# Minibinder design against a Hyphomicrobiales transcriptional regulatory protein

The target was a transcriptional regulatory protein from Hyphomicrobiales.

Target sequence: MKRLEENGAIEKYVAVLNHANLGYNNIAFVEITLDKHDDKVLDRFGTALSRIPEVMEAYLVTGDYDYLIKVVVRDTDHYERFLRQSLYRIPGIRQSRTTFGLRTLKRQISIDPSKAGPP

Starting binder sequence: SHERARIRRKIEELLRYAKEQGAPEGLINIIRMMLIHLNVASEEQFEYQADHFESLIPLILRIIPAEQ

Predicted structure:
């Protein structure tokens, strides 16, 4: 462990919370396309996303849309507030598409270092 | 609009069916979130999102327990 910290292989230590036990059972994935794609607009939008507490993961992606985000909420009232007060308040969204996580099949936080060797 | 009302009715029927079959609360909440989304979305946002939601109805129906 200490050697991995010294060479930067370990970035940080975190507790992995049981979200369902804490009442966070609702997962949404949102694909976002912006009106404009210059670097300044993308950077501002990414900063806005990073400030939204319901956004657990956010990625600038290649493909047919610009951002993919993972959103976790406690209930439907929380989801409505997220839409009205956070997502739809960000200017410059041309369109978005939301899908919901029906069931978590696998969730792995870190790559298993014992399997990191070449195939 | 007329299309919004049609899709909302389909999702409302899905919600009633899921409740009657005793679907898990997590699935009930997903259907409720679909309805909330349709209420919040602007007309422009609705068109893109609603067709997507309608396409999910058959998938959700398959997830409701067989002995429902």
């Amino acid at each position: 462990m200490k050697r991995l910290e010294e060479n930067g292989a370990i970035e940080k230590y975190v507790a992995v919370l049981n979200h369902a036990n804490l009442g966070y059972n609702n997962i949404a994935f949102v694909e976002i396309t912006l009106d404009k794609h210059d670097d300044k607009v993308l950077d501002r939008f990414g900063t806005a996303l990073s400030r939204i507490p319901e956004v657990m993961e956010a990625y600038l992606v290649t493909g047919d849309y610009d951002y993919l985000i993972k959103v976790v909420v406690r209930d439907t009232d929380h989801y409505e507030r997220f839409l009205r007060q956070s997502l739809y308040r960000i200017p410059g969204i041309r369109q978005s598409r939301t899908t919901f996580g029906l069931r978590t099949l696998k969730r792995q936080i870190s790559i298993d270092p014992s399997k990191a060797g070449p195939p | 609009s007329h299309e919004r009302a049609r899709i909302r009715r389909k999702i409302e029927e899905l919600l009633r069916y899921a409740k009657e079959q005793g679907a898990p609360e997590g699935l009930i909440n997903i259907i409720r979130m679909m309805l909330i989304h349709l209420n919040v979305a602007s007309e422009e946002q609705f068109e893109y999102q609603a067709d997507h939601f309608e396409s999910l109805i058959p998938l959700i129906l398959r997830i409701i327990p067989a002995e429902q």

All structures and mutation effects came from computation, not from experiment.

## Around target Tyr88, Phe100 and Leu102

Step 1 made Ala41Ile and Phe53Val in the starting binder, which served as the template (the best design so far). Ala41, in a loop, grazed target Tyr88, and Phe53 on helix 3 rested on target Phe100. According to the prediction, the variant bound worse than the template, and it was dropped. No reliable bound structure emerged to show which mutation was responsible.

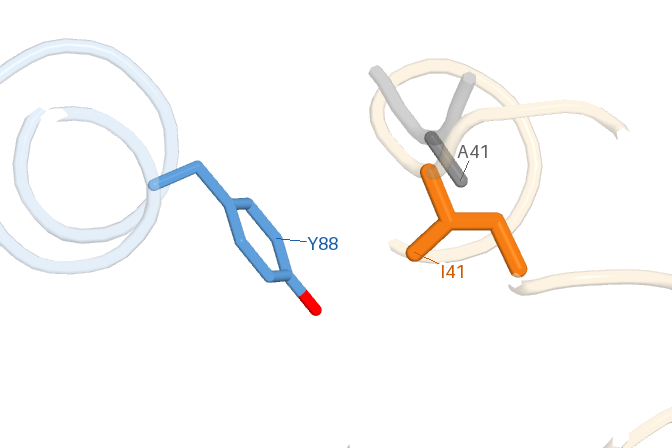
Ala41Ile beside target Tyr88, with the old side chain in gray, the new one in orange and the target in blue. Dashes in these pictures mark polar contacts in a single prediction; only those that persist from model to model count as bonds in the text.

Step 2 combined Ile30Met on helix 2 with Leu59Lys on helix 3. Ile30 lay against target Phe100 and Leu102, and Leu59 also met that leucine. Predicted binding strength seemed level with the template, which was retained. Met30 kept both partners, Lys59 had no lasting contact, and binder His52 gained a hydrogen bond to target Thr99. The Leu59 contact was probably dispensable.

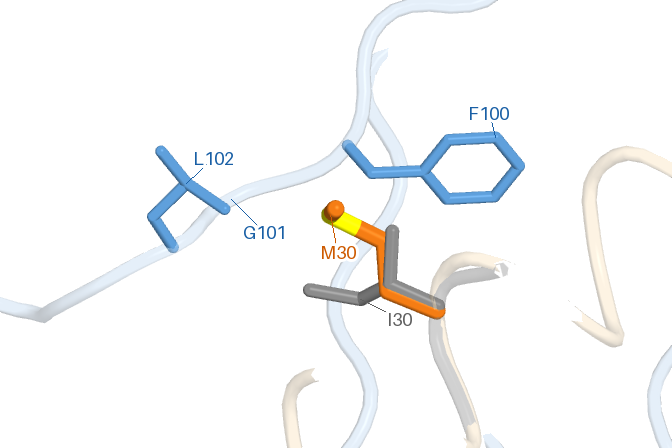
Ile30Met with target Phe100, Gly101 and Leu102.

Step 3 was Val40Leu alone, on helix 2, where the valine sat among target Glu80, Leu83, Arg84 and Tyr88. This binder was expected to bind less avidly than the template and was discarded. It could not be placed on the target with confidence. Since both side chains are hydrophobic, the likely problem was shape, with leucine reaching too far for the available space.

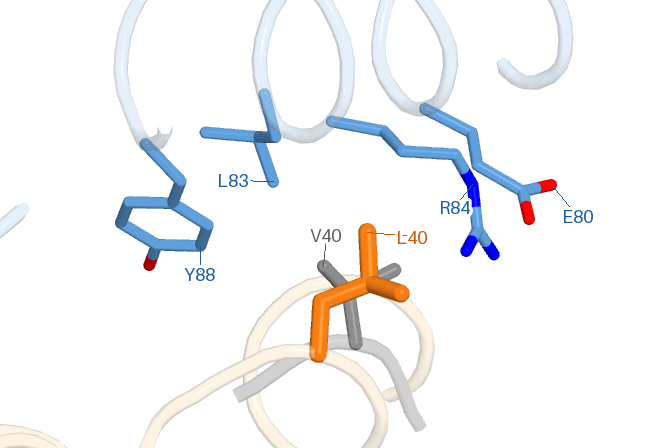
Val40Leu among target Glu80, Leu83, Arg84 and Tyr88.

Step 4 paired Met33Ser on helix 2 with His52Gln on helix 3. Met33 touched target Asn26, Thr76, Tyr79 and Phe100, while His52 lay on target Arg97 and Thr99. Computed affinity turned out much lower, and the template stood. The bound arrangement was uncertain, but a small polar serine probably could not replace methionine against the aromatic rings.

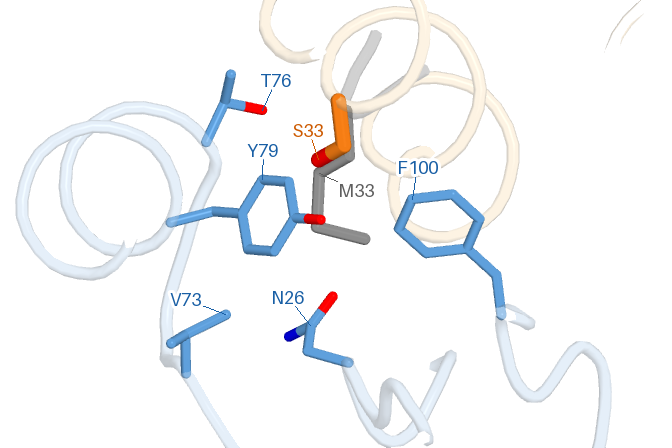
Met33Ser with target Asn26, Val73, Thr76, Tyr79 and Phe100.

Step 5 introduced Ile30Phe and Gln49Ile. Ile30 contacted target Phe100 and Leu102; Gln49, on helix 3, lay along target Arg97 and Thr98 and hydrogen-bonded to the latter's backbone. According to the prediction, the variant bound far worse, so neither mutation was kept. No dependable complex was obtained. An isoleucine side chain cannot form hydrogen bonds and phenylalanine may have been too bulky, so either could have contributed.

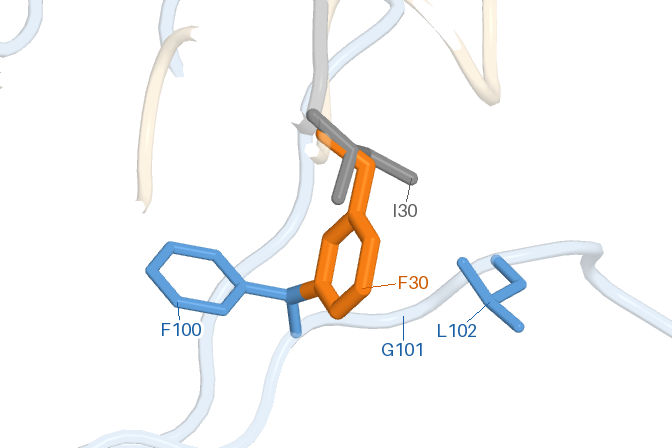
Ile30Phe with target Phe100, Gly101 and Leu102.

## The faces of binder helices 2 and 3

Step 6 made Asn39Glu and Leu59Val. Asn39 on helix 2 only brushed target Arg84, and Leu59 leaned on target Leu102. The binder was expected to bind about as avidly as the template, which stayed in place. Glu39 found no stable partner despite the nearby positive charge, and Val59 scarcely reached the target leucine. Both positions appeared peripheral.

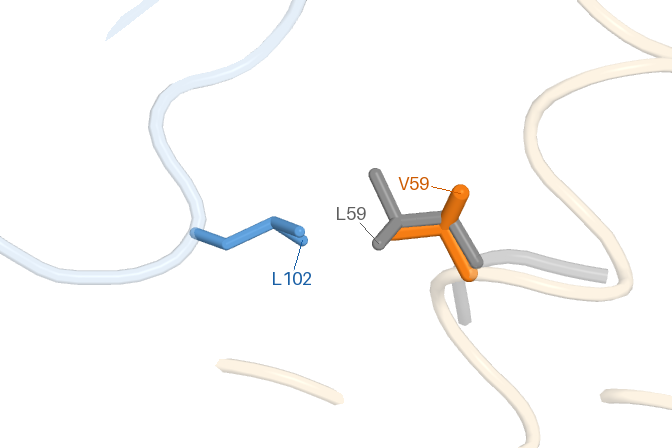
Leu59Val beside target Leu102.

Step 7 combined Met33Gln with Tyr48Gly. Met33 lay among target Asn26, Thr76, Tyr79 and Phe100, and Tyr48 on helix 3 covered target Gln95, Ser96 and Arg97. Modelled affinity turned out lower, and the pair was set aside. The new contacts could not be established. Glutamine may have been too polar for its site, while glycine removed a side chain and may have loosened the helix.

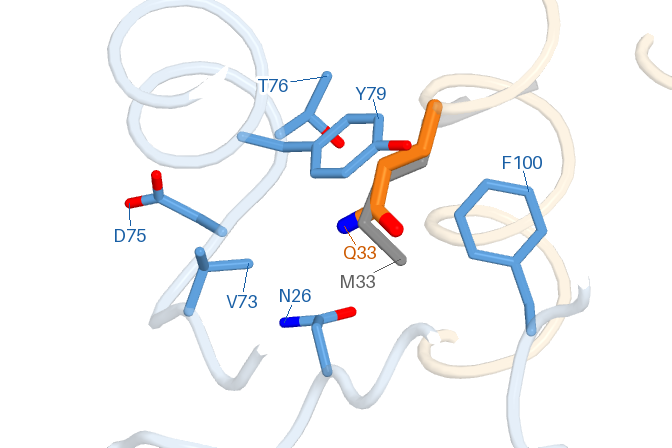
Met33Gln with target Asn26, Val73, Asp75, Thr76, Tyr79 and Phe100.

Step 8 was Phe53Leu alone, replacing the ring that rested on target Phe100. According to the prediction, this variant bound better, and it became the template. Leu53 had no persistent target contact, but the interface shifted around it. Binder Asn29 reached target Thr76, binder Ile36 reached target Tyr79, and binder Gln49 traded its hydrogen bond to the target Thr98 backbone for one to target Tyr88. Binder Met33 left target Thr76, and binder His37 lost its bond to target Tyr88. Leucine perhaps let the helices settle differently. The earlier valine was also small, but it suits helices less well and came with another mutation.

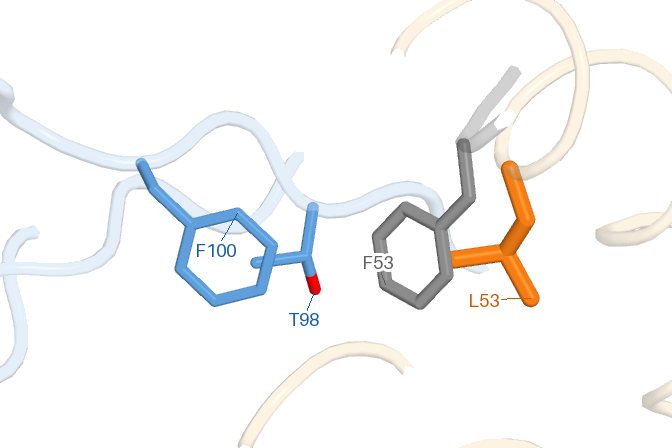
Phe53Leu with target Thr98 and Phe100.

Step 9 brought His37Thr on helix 2 and Gln45Leu on helix 3. His37 touched target Tyr79 and Leu83, hydrogen-bonding to the tyrosine; Gln45 skimmed target Tyr88 and Ile93 through Ser96. Predicted binding strength seemed higher, and both mutations entered the template. Thr37 preserved the hydrogen bond and Leu45 settled against target Tyr88 and Gln95, although binder Val40 lost target Glu80. Either the more compact bonding residue or the firmer packing could have helped.

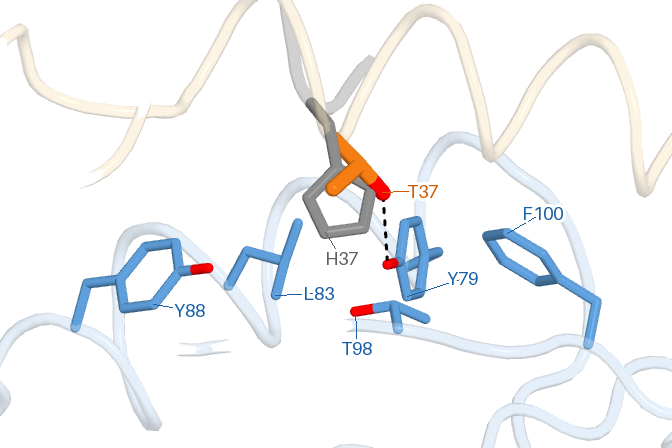
His37Thr with target Tyr79, Leu83, Tyr88, Thr98 and Phe100.

## The target's Leu102 loop and adjoining strand

Step 10 made Gly26Lys on helix 2, where glycine had no regular contact with the target. The binder was expected to bind as avidly as the template, and the mutation was not adopted. Lys26 hydrogen-bonded to the backbone of target Leu102. Such a bond may only just repay the cost of ordering a flexible side chain and displacing water.

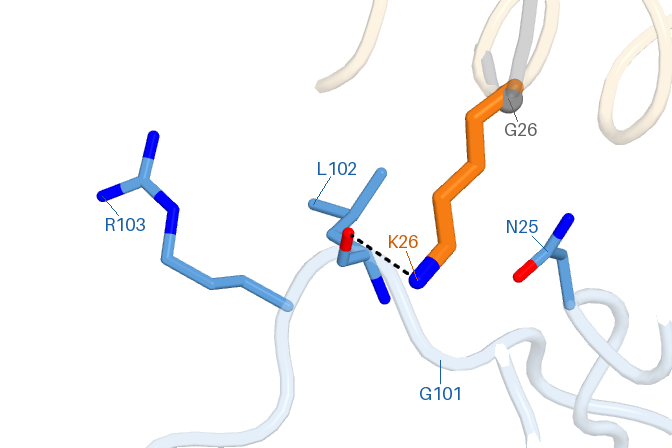
Gly26Lys with target Asn25, Gly101, Leu102 and Arg103.

Step 11 changed helix 3 with Leu45Asn and Ile63Val. Leu45 lay against target Tyr88 and Gln95, and Ile63 against target Leu102. Computed affinity turned out higher, making this the template. Asn45 stayed on target Gln95 and hydrogen-bonded to both the backbone and side chain of target Ser96, whereas Val63 had no steady partner. Binder Gln49 gave up bonds to target Tyr88 and the Ser96 side chain, regained the Thr98 backbone and met Arg97. Binder His52 bonded to target Thr99. This reorganized polar network plausibly explained the gain, though neither mutation was tested alone.

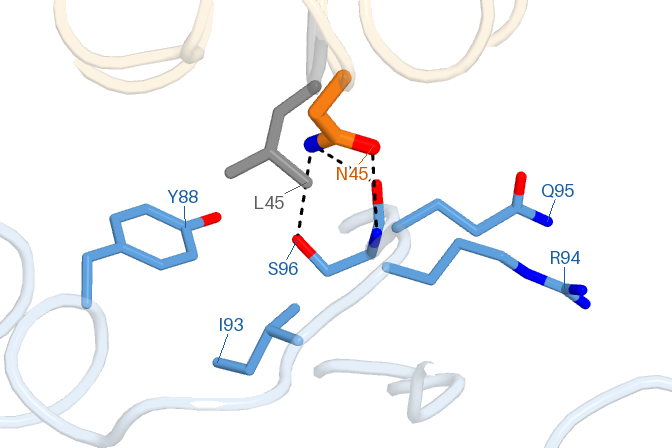
Leu45Asn with target Tyr88, Ile93, Arg94, Gln95 and Ser96.

Step 12 made Ile30Val and Asn39Asp on helix 2. Ile30 contacted target Phe100 and Leu102, and Asn39 lightly touched target Arg84. According to the prediction, the variant bound better, and both mutations were carried forward. The new residues kept those contacts, and binder Asn29 gained a hydrogen bond to target Asn26. Valine may have allowed a closer fit, or aspartate may have attracted the arginine, although glutamate had brought no evident benefit in step 6.

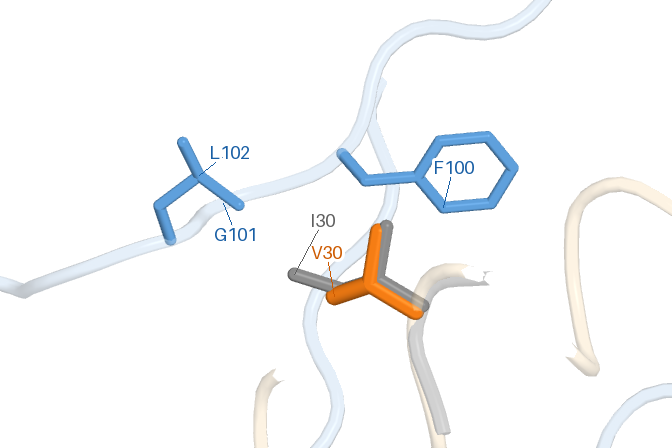
Ile30Val with target Phe100, Gly101 and Leu102.

Step 13 paired Met34Phe on helix 2 with Leu56Thr on helix 3; both original residues pressed on target Phe100. Predicted binding strength seemed lower than for the template, which was kept. Phe34 still met the ring, but Thr56 did not, and binder Asn29 lost its bond to target Asn26. Binder Met33, Gln49 and Leu59 picked up target Thr76, Ser96 and Leu102, respectively. Poorer hydrophobic cover of the target phenylalanine may have outweighed those additions.

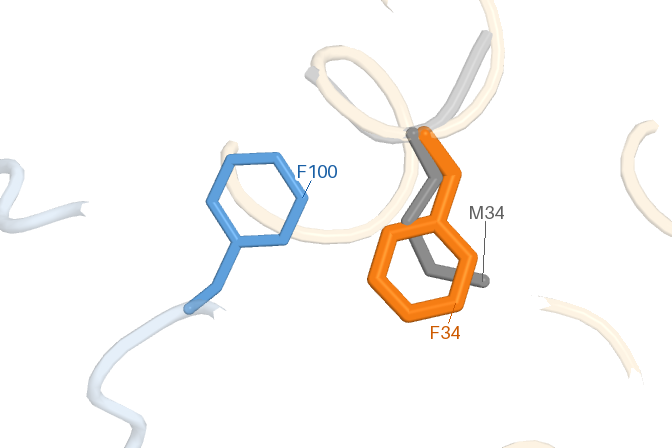
Met34Phe beside target Phe100.

## The target's Tyr79 helix and Arg97 strand

Step 14 introduced Arg32Trp and Thr37Asn on helix 2. Arg32 rested on target Thr76, and Thr37 hydrogen-bonded to target Tyr79. The binder was expected to bind much less avidly and was dropped. Both positions kept their partners, and Asn37 added a bond to target Thr98. Binder Asn45 also bonded to target Tyr88, but binder Gln49 lost its bonds to the backbone of target Ser96 and Thr98. Asn37 may have competed with it for the strand, though a cost from tryptophan could not be excluded.

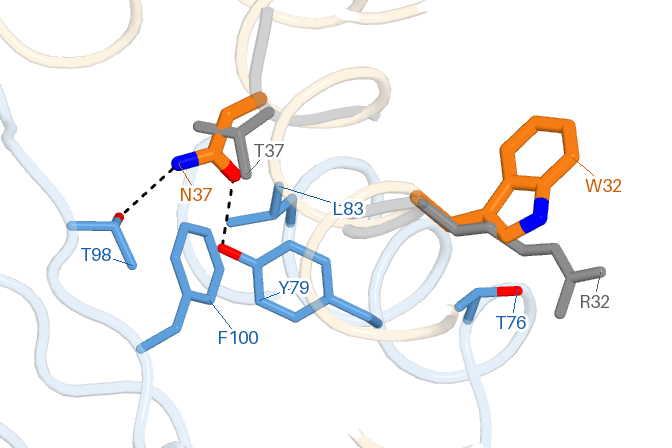
Thr37Asn and Arg32Trp with target Thr76, Tyr79, Leu83, Thr98 and Phe100.

Step 15 combined Met33Phe and His52Tyr. Met33 touched target Asn26, Tyr79 and Phe100; His52 lay along target Arg97 to Thr99 and bonded to the Thr98 backbone. Modelled affinity turned out far lower, leaving the template unchanged. Phe33 additionally reached target Val73, Asp75 and Thr76, and Tyr52 bonded to target Thr99. However, binder positions 49 and 52 both lost their bonds to the target Thr98 backbone, and binder Leu56 left target Phe100. The larger rings probably pushed the binder out of alignment.

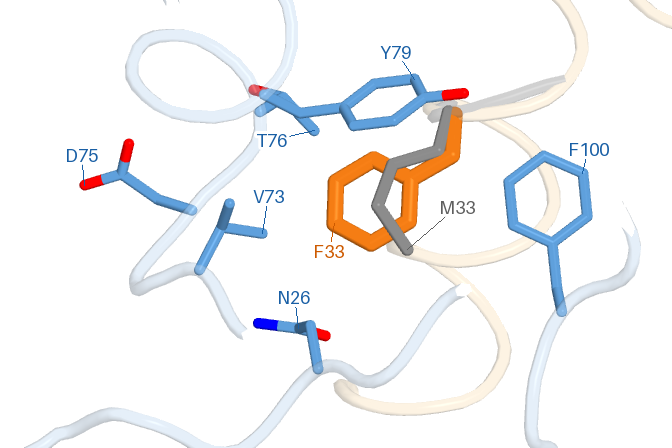
Met33Phe with target Asn26, Val73, Asp75, Thr76, Tyr79 and Phe100.

Step 16 was Gln49His alone. The glutamine hydrogen-bonded to the backbone of target Ser96 and Thr98 and lay against target Arg97. According to the prediction, the variant bound far worse, and it was rejected. His49 merely rested on target Ser96, and binder Asn45 lost its bonds to that serine. Glutamine's flexible amide can donate and accept hydrogen bonds along a strand edge, in a geometry that histidine apparently could not reproduce.

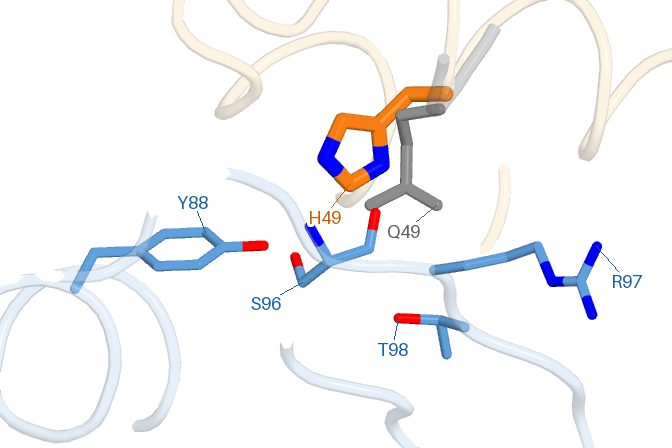
Gln49His with target Tyr88, Ser96, Arg97 and Thr98.

Step 17 made Tyr48Leu and His52Thr. Tyr48 covered target Gln95 to Arg97, and His52 covered target Arg97 to Thr99, bonding to the Thr98 backbone. Predicted binding strength seemed level with the template, which was retained. Leu48 still touched target Gln95 and Arg97, and Thr52 hydrogen-bonded to that arginine. Binder Gln49 added bonds to target Tyr88 and Thr98, and binder Leu56 reached target Thr99. These gains may have offset what the smaller residues gave up.

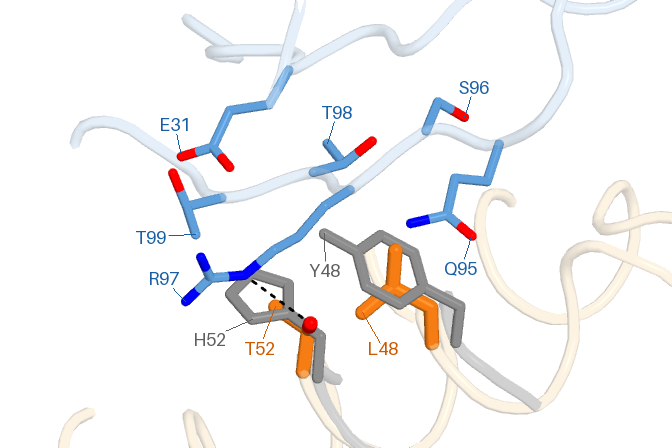
Tyr48Leu and His52Thr with target Glu31 and Gln95 through Thr99.

Step 18 paired Ile36Met with Val63Ala. Ile36 on helix 2 sat against target Thr76, Tyr79 and Glu80, while Val63 grazed target Leu102. The binder was expected to bind far less avidly, and the pair was discarded. Ala63 kept the faint contact, but both Met36 and binder Asn29 lost target Thr76. This suggested that branched isoleucine fitted the target helix better, although the mutations were not separated.

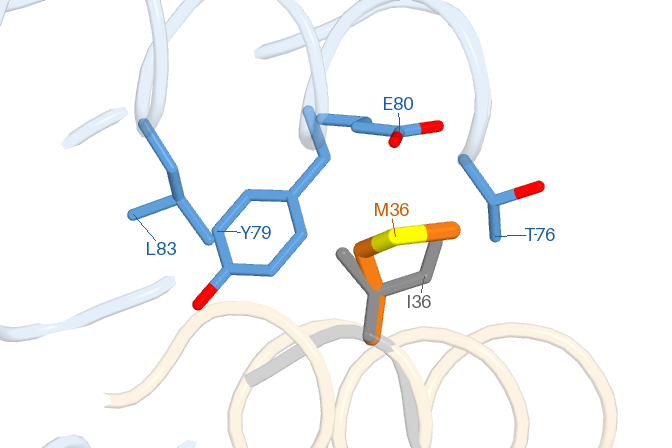
Ile36Met with target Thr76, Tyr79, Glu80 and Leu83.

## The whole interface

The best design was the template from step 12, predicted to bind far better than the starting binder. It carried Ile30Val, His37Thr, Asn39Asp, Gln45Asn, Phe53Leu and Ile63Val.

Final binder sequence: SHERARIRRKIEELLRYAKEQGAPEGLINVIRMMLITLDVASEENFEYQADHLESLIPLILRVIPAEQ

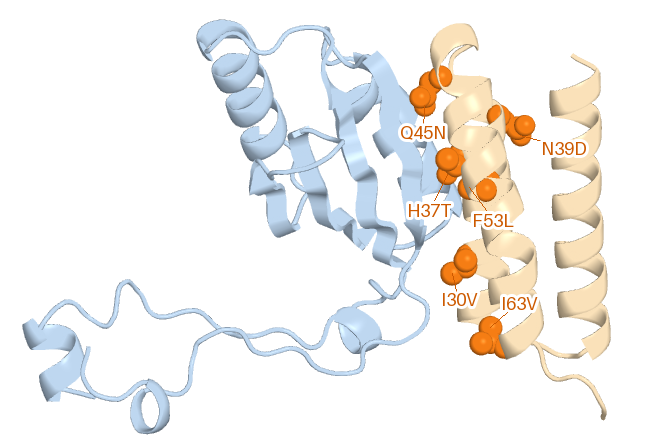
The final complex, with the target in pale blue, the binder in pale orange and side chains that differ from the start as orange spheres.

On binder helix 2, the predictions favored closely fitting, nonaromatic hydrophobic residues: Val30 against target Phe100 and Leu102, Met33 against target Tyr79 and Phe100, Ile36 on the target helix, and Val40 among target Leu83, Arg84 and Tyr88. Binder Met34 and, from helix 3, Leu56 completed the cover of target Phe100, with leucine preferred to phenylalanine at binder position 53. Small polar residues, binder Thr37 and Asn29, supplied hydrogen bonds to target Tyr79 and Asn26.

On helix 3, the predictions favored amides that hydrogen-bonded to the target strand from Ser96 to Thr98, most clearly Gln49, supported by Asn45. Binder positions 48 and 52 tolerated leucine and threonine together, and positions 26, 39 and 59 appeared permissive. The changes to avoid were replacing Gln49 or lengthening Val40 and, on the weaker evidence of paired mutations, replacing Met33, Ile36 or Leu56 or adding large aromatic rings to the contact face. Extra contacts did not improve predicted binding when they came with the loss of Gln49's hold on the target backbone.